# Nanobody substitutions against a Mesorhizobium DUF234 protein

The target was a DUF234 domain-containing protein from an unclassified Mesorhizobium.

Target sequence: MKLLQQFRSQSYELLNQLQHEFLIIRALDWLKERPAYGRVTRWTWHPTSTGTATEPDLLGCRGEVALISAEITTSANPDGVIDQRMRRTLHKLANMSGERFYFVASATMAARATTKVGKANYPITVVNLNSDMA

Starting nanobody, numbered sequentially like the target: QVQLVESGGGLVQAGGSLRLSCAASGFSISRYVMYWYRQAPGKEREWVAAINDKKDKTEYADSVKGRFTISRDNAKNTVYLQMNSLKPEDTAVYYCYVYVNREYWGQGTQVTVSA

Predicted starting complex, target first:
Amino acid sequence: MKLLQQFRSQSYELLNQLQHEFLIIRALDWLKERPAYGRVTRWTWHPTSTGTATEPDLLGCRGEVALISAEITTSANPDGVIDQRMRRTLHKLANMSGERFYFVASATMAARATTKVGKANYPITVVNLNSDMA
Amino acid sequence: QVQLVESGGGLVQAGGSLRLSCAASGFSISRYVMYWYRQAPGKEREWVAAINDKKDKTEYADSVKGRFTISRDNAKNTVYLQMNSLKPEDTAVYYCYVYVNREYWGQGTQVTVSA
């Protein structure tokens, strides 16, 4: 029984990393329509399985200037644990440099994040990557 | 009501200097990357300079590097572009720009550099 549970846990971690990396690619696709995107000469991204990283999931720089900082989440529902992580992630992102984006994959995550950003007056744009909105 | 208002443009001889100002309202510039762009007649709008919101790190287009300086005064909520050693090629409408949930552009200020 322990071996099956370990296999399932490892498989979920791999799938989450792949999903997260695919969302980063989609986030870059969305970002290319922003004027700042064309100014970026170096992109750095981090598969954030650590949860405590001080760097954003996605960072766009030109020389020493951070132009874009973004966090990307695969989470679908903003329940208790996810809500607490969202709060921490938004606070972290608000203290970073550049144009700041929080990319989510569901309307309920977007609504919850938008509320938190508004209440805290964070300089963060919430983007739902699964929206048909232009 | 985010608003950006540029001023300080005018006519200047080649080799001269101008200082542009961008007065911002409806948000605090200290929390955002602020940009200058320009558009010459018949050309596409091009990026000129950026100043980010942490440690005021700056970058410039190659064509203006060493001649132009972007700066800001957060207490006055104002961004500046000091333009030195001006060339006729710098003739353009200069725009202030910020992204706050969406793009915001100022109305622009005309800079004309005569030979």

All structures and binding effects here are computed predictions, and none were measured.

## Variant 1: V33P+E59R+Y99H

Binder V33 (CDR1) rested on target G98, E59 (CDR2) on R62 and V65, and Y99 (CDR3) on R34, E99, F101 and T125. The calculation strongly disfavored the variant and found no reliable pose. Arginine beside target R62 may have been repelled, but the three effects could not be separated.

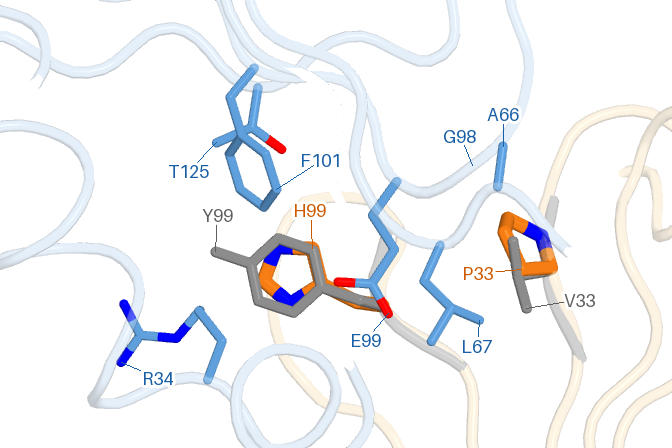
Y99H and V33P near target R34, G98, E99 and F101, with old side chains gray, new ones orange and target residues blue. These views use one predicted model apiece and draw its polar contacts as dashes; the text goes by what most predictions agree on, which may be fewer bonds.

## Variant 2: D53P+E59K

In CDR2, D53 touched target S97, hydrogen-bonded to the G98 backbone and formed a salt bridge with R100, while E59 lay against R62 and V65. The predicted effect was strongly negative, with no dependable binding mode. Proline cannot make those polar contacts, and lysine again put positive charge near target R62.

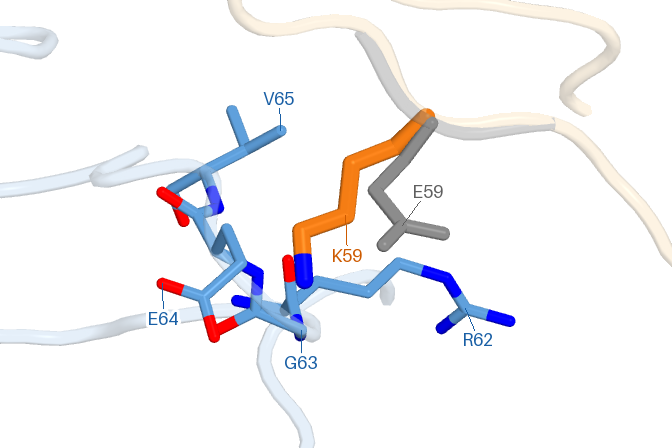
E59K beside target R62, E64 and V65, overlaid on the earlier pose.

## Variant 3: F27Y

F27 in CDR1 had no persistent target contact. Tyrosine was disfavored by the calculation. It made no lasting contact either. Binder E59 gained a hydrogen bond to the target's E64 backbone, while D53 lost its bond to G98 and K54 left S97. These distant shifts did not clearly explain the result.

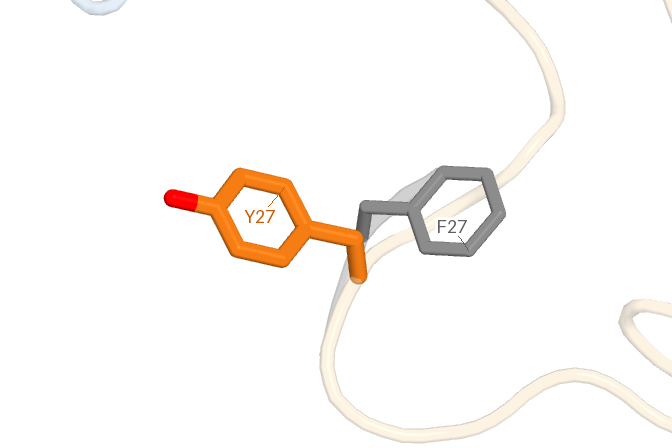
F27Y, with no target residue close enough to draw.

## Variant 4: D53N

This substitution removed the binder charge paired with target R100. The predicted effect was positive, and the variant became the current lead. N53 gave up the salt bridge but stayed on S97 and hydrogen-bonded to the backbones of both M96 and G98. An amide can donate hydrogen bonds as well as accept them, which probably suited this exposed backbone.

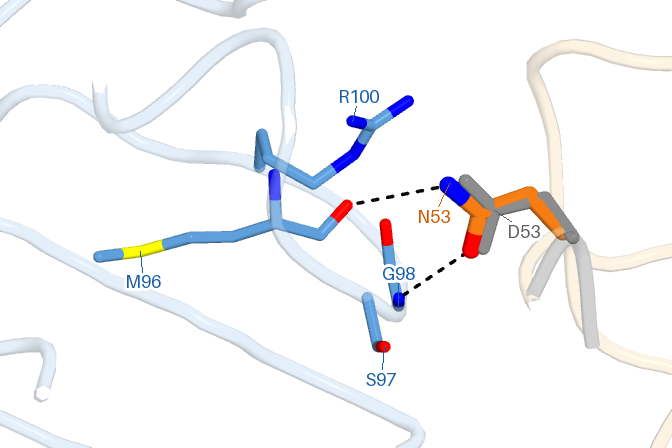
D53N among target M96, S97, G98 and R100.

## Variant 5: T58V+Y97F+Y99L

T58 in CDR2 grazed target V65. In CDR3, Y97 lay on P35, and Y99 spanned R34, E99, F101 and T125. The calculation disfavored the set by a large margin. V58 remained peripheral, F97 moved to target A36, and L99 touched target Y37, E99 and F101. Removing three hydroxyls may have suited this partly charged surface poorly.

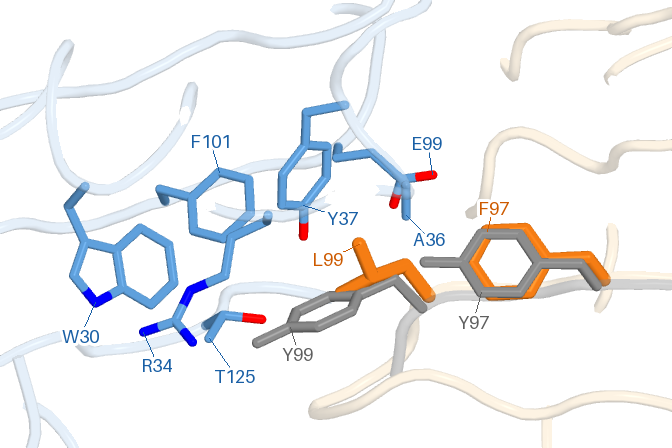
Y99L and Y97F near target R34, A36, Y37, E99 and F101.

## Variant 6: F27Y+N52G+N101Q

Binder F27 still lacked a stable contact. N52 (CDR2) touched target V65 and bonded to the A66 backbone, and N101 (CDR3) bonded to T125. This combination was favored and became the current lead.

Y27 remained unengaged and G52 only brushed V65, but Q101 hydrogen-bonded to the target's I124 backbone, as did binder E59 to that of E64. Glutamine's extra reach may have helped, although no substitution was isolated here.

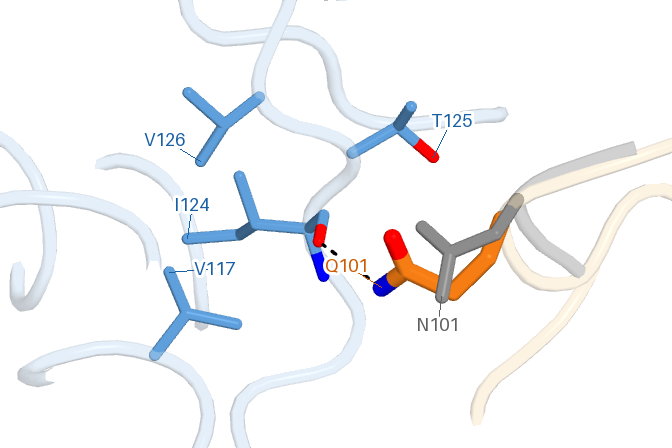
N101Q beside target V117, I124 and T125.

## Variant 7: Y32V+Y99N

Y32 in CDR1 leaned on target P123, and Y99 covered the patch around target E99. The predicted effect was positive, so both substitutions entered the current lead.

N99 hydrogen-bonded to target E99 and T125. V32 only skimmed R100 and P123, while binder Y27 now lay against N121 and P123 and bonded to the N121 backbone. Binder R31 and Q101 lost their bonds to N121 and I124, respectively. Shrinking residue 32 plausibly made room for Y27, and the new amide may have matched its polar neighbors better than a ring.

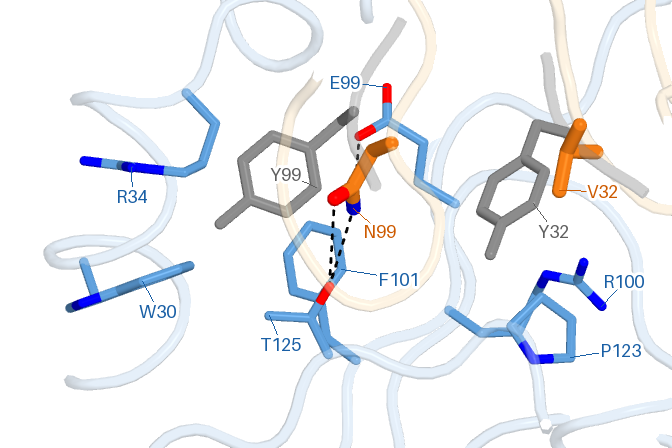
Y99N and Y32V near target E99, R100, P123 and T125.

## Variant 8: Y27H

Binder Y27 now contacted target N121 and P123. The predicted effect of histidine was neutral, and tyrosine stayed. H27 kept the packing but lost the hydrogen bond. In possible compensation, binder R31 regained its bond to N121 and V32 settled onto P123.

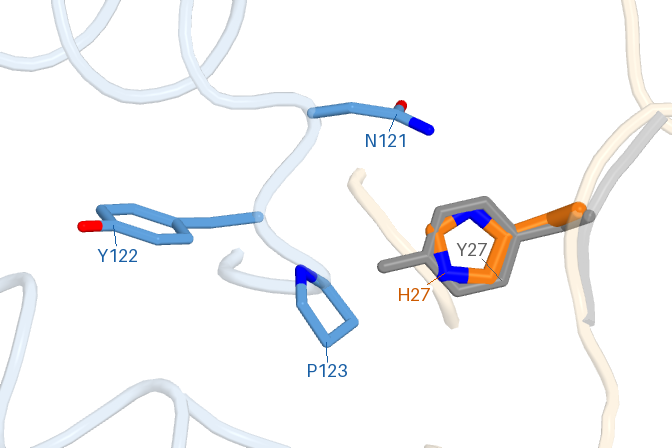
Y27H beside target N121, Y122 and P123.

## Variant 9: Y27W+G52S+N53F

Binder Y27 sat on target N121 and P123, G52 was just within reach of V65, and N53 bonded to the M96 and G98 backbones. The variant was heavily disfavored, and no trustworthy pose emerged. Phenylalanine could not replace the amide's bonds, and all three larger side chains may have caused crowding.

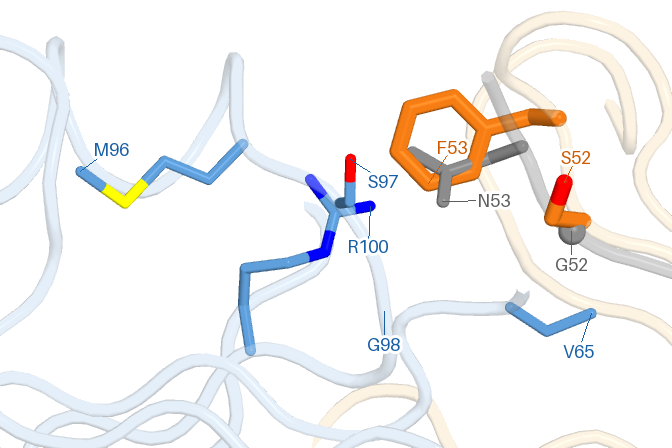
N53F and G52S near target V65, M96, S97 and G98, overlaid on the earlier pose.

## Variant 10: Y35F+N99D

Binder Y35 (CDR1) packed against target L67 and E99. Both it and N99 hydrogen-bonded to that glutamate, and N99 also bonded to T125. The predicted effect was negative. F35 kept its packing and added A36, while D99 kept T125 and formed a salt bridge with R34. However, both bonds to target E99 disappeared and a like charge sat beside it, probably outweighing the gains.

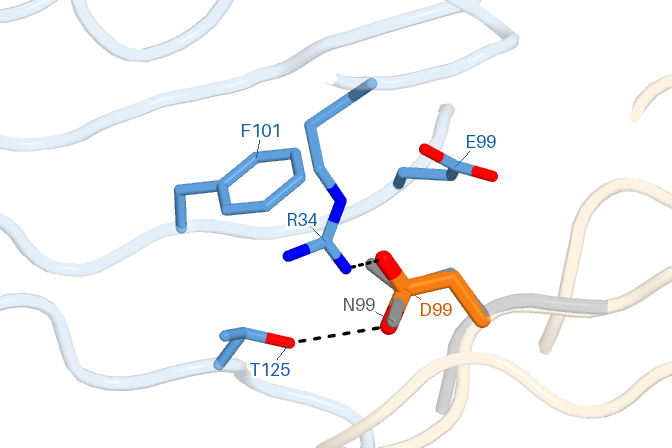
N99D among target R34, E99, F101 and T125.

## Variant 11: A50F

A50 in CDR2 made only glancing contact with target L67. The calculation was indifferent to phenylalanine, so alanine stayed. F50 packed against target R62, V65 and L67, but binder E59 lost contact with V65. The ring may have partly traded one contact for another.

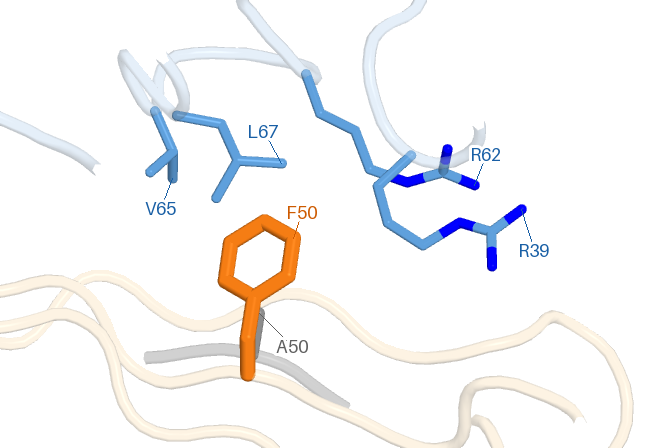
A50F beside target R62, V65 and L67.

## Variant 12: N99T

Binder N99 bridged target E99 and T125. The calculation disfavored threonine, which bonded to R34 and E99 instead. The backbone of binder V100 picked up T125 and Y35 reached A36, but E103 left target P35. A branched side chain may have fitted less well than the amide.

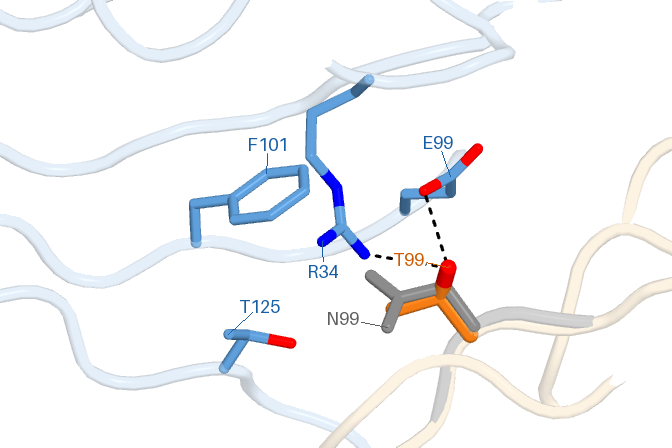
N99T near target R34, E99 and T125.

## Variant 13: R31Y+Y35W+E59K

The backbone of R31 (CDR1) bonded to target R100, Y35 engaged L67 and E99, and E59 contacted R62, E64 and V65. The predicted effect was sharply negative, without a credible pose. Tryptophan's bulk or the charge reversal near target R62 could have been responsible.

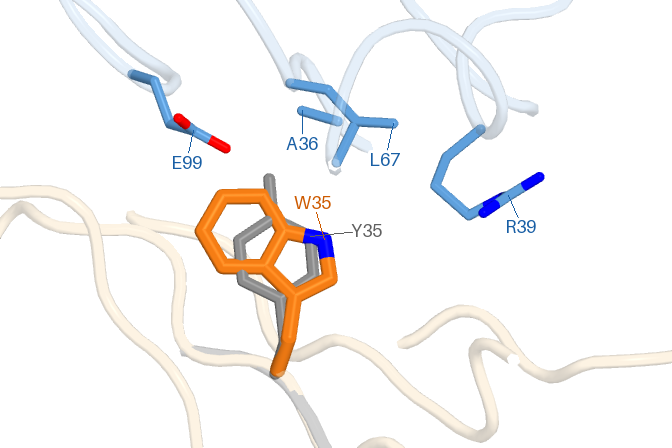
Y35W near target A36, L67 and E99, overlaid on the earlier pose.

## Variant 14: Y35W+Q101M+E103Q

Binder Y35 bonded to target E99. In CDR3, Q101 lay against V117 and I124 and bonded to Y122 and T125, while E103 touched P35 and paired with R34. The calculation strongly disfavored the variant and could not place it reliably. It removed a hydroxyl, an amide and a charge from the interface, and any of these losses might have mattered.

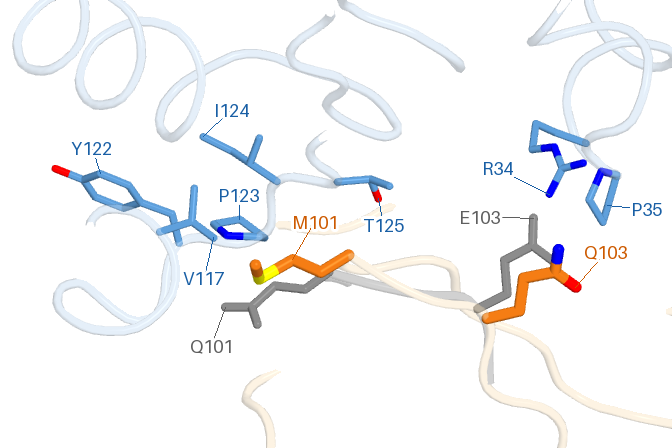
Q101M and E103Q near target R34, P35, Y122 and I124, overlaid on the earlier pose.

## Variant 15: N53P+Q101N

Binder N53 bonded to the target backbone at M96 and G98, and Q101 did so at Y122. A large negative effect was predicted, with the pose left uncertain. Earlier leads had accommodated N101, so proline was the likelier problem, since it removes the amide and constrains the loop.

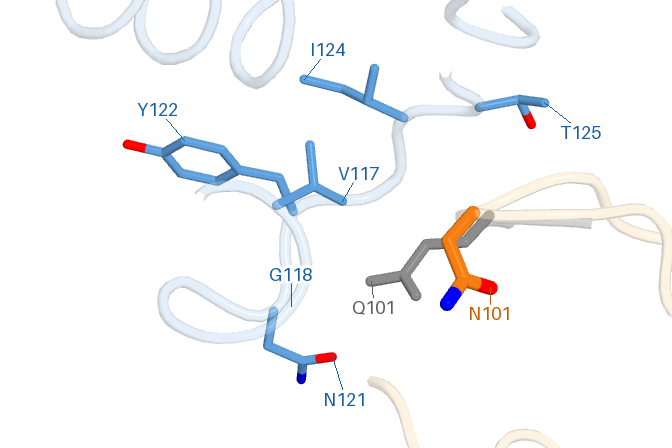
Q101N near target V117, Y122, I124 and T125.

## Variant 16: Y35F+N99H+R102K

Binder Y35 and N99 both bonded to target E99, while R102 in CDR3 grazed T125. The set was strongly disfavored. F35 retained only L67, and K102 stayed marginal. H99 packed against target E99 and F101 but bonded only to T125. Binder Y97 picked up a bond to E99, apparently too little to replace the two lost.

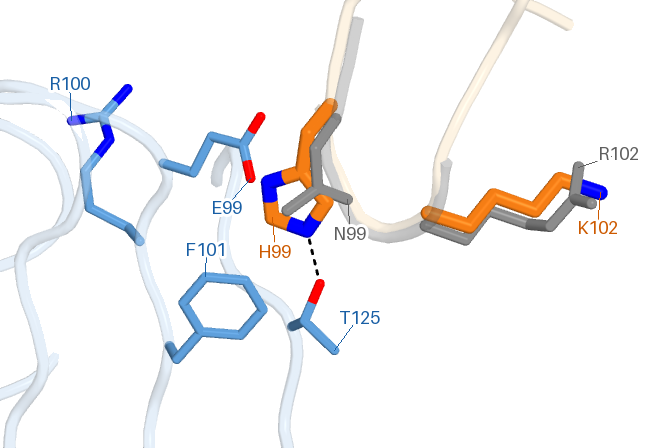
N99H and R102K near target E99, F101 and T125.

## Variant 17: V33T+N99P

Binder V33 rested on target G98, and N99 linked E99 with T125. The predicted effect was strongly negative. T33 bonded to the G98 backbone and Y97 to target E99, but P99 made no hydrogen bonds. Binder Y35 also lost E99, and K54 lost S97. Disruption around the glutamate was a likely cause.

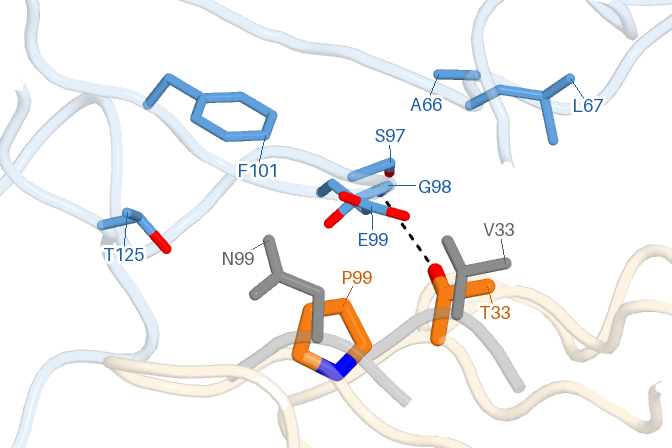
N99P and V33T near target G98, E99 and T125.

## Variant 18: N99I

This substitution changed only the binder amide that bonded to target E99 and T125. The calculation disfavored it heavily. I99 touched E99 without bonding, binder Y35 lost that glutamate, and Y97 left target P35. A branched hydrocarbon probably left the carboxylate short of partners and unsettled neighboring contacts.

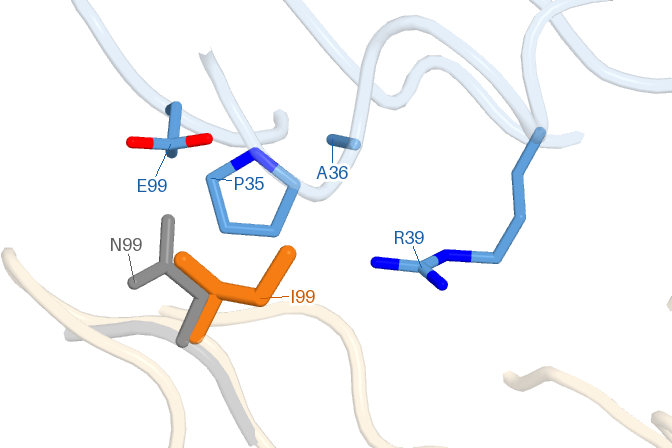
N99I with target P35, A36, R39 and E99, the old binder overlaid on the new pose.

## What the predictions favor

The best design overall was variant 7, carrying F27Y+Y32V+N52G+D53N+Y99N+N101Q. The calculation strongly favored it over the start and modelled its interface with confidence.

Final sequence: QVQLVESGGGLVQAGGSLRLSCAASGYSISRVVMYWYRQAPGKEREWVAAIGNKKDKTEYADSVKGRFTISRDNAKNTVYLQMNSLKPEDTAVYYCYVNVQREYWGQGTQVTVSA

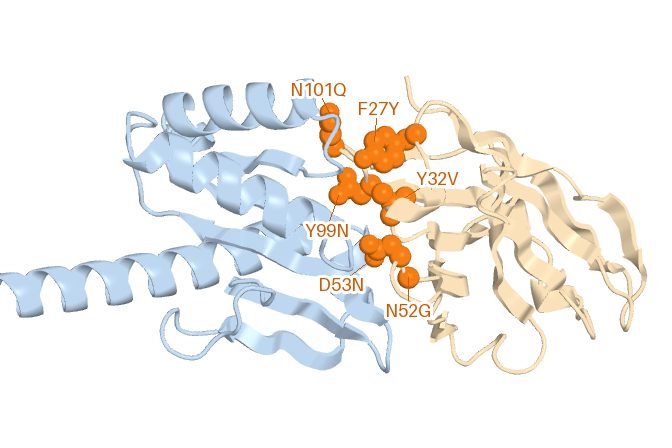
The final complex, with the target pale blue, the binder pale orange and side chains that differ from the start as orange spheres.

The predictions favor neutral hydrogen-bond donors facing target E99: tyrosine at binder position 35 and asparagine at 99, which also reaches T125. They favor amides against exposed target backbone, with N53 at M96 and G98, and Q101 at Y122. Near target P123, tyrosine or histidine at binder 27 works alongside a small residue at 32.

In the model, binder W47 and E59 support the interface at target R62, while Y97 and E103 cover P35, and E103 pairs with R34. Extra bulk at binder 50 brings no predicted gain.

The clearest thing to avoid is threonine or isoleucine at binder 99. Proline at 33, 53 or 99, positive charge at 59, and phenylalanine or tryptophan at 35 also look unfavorable, although these appeared only in combination with other substitutions.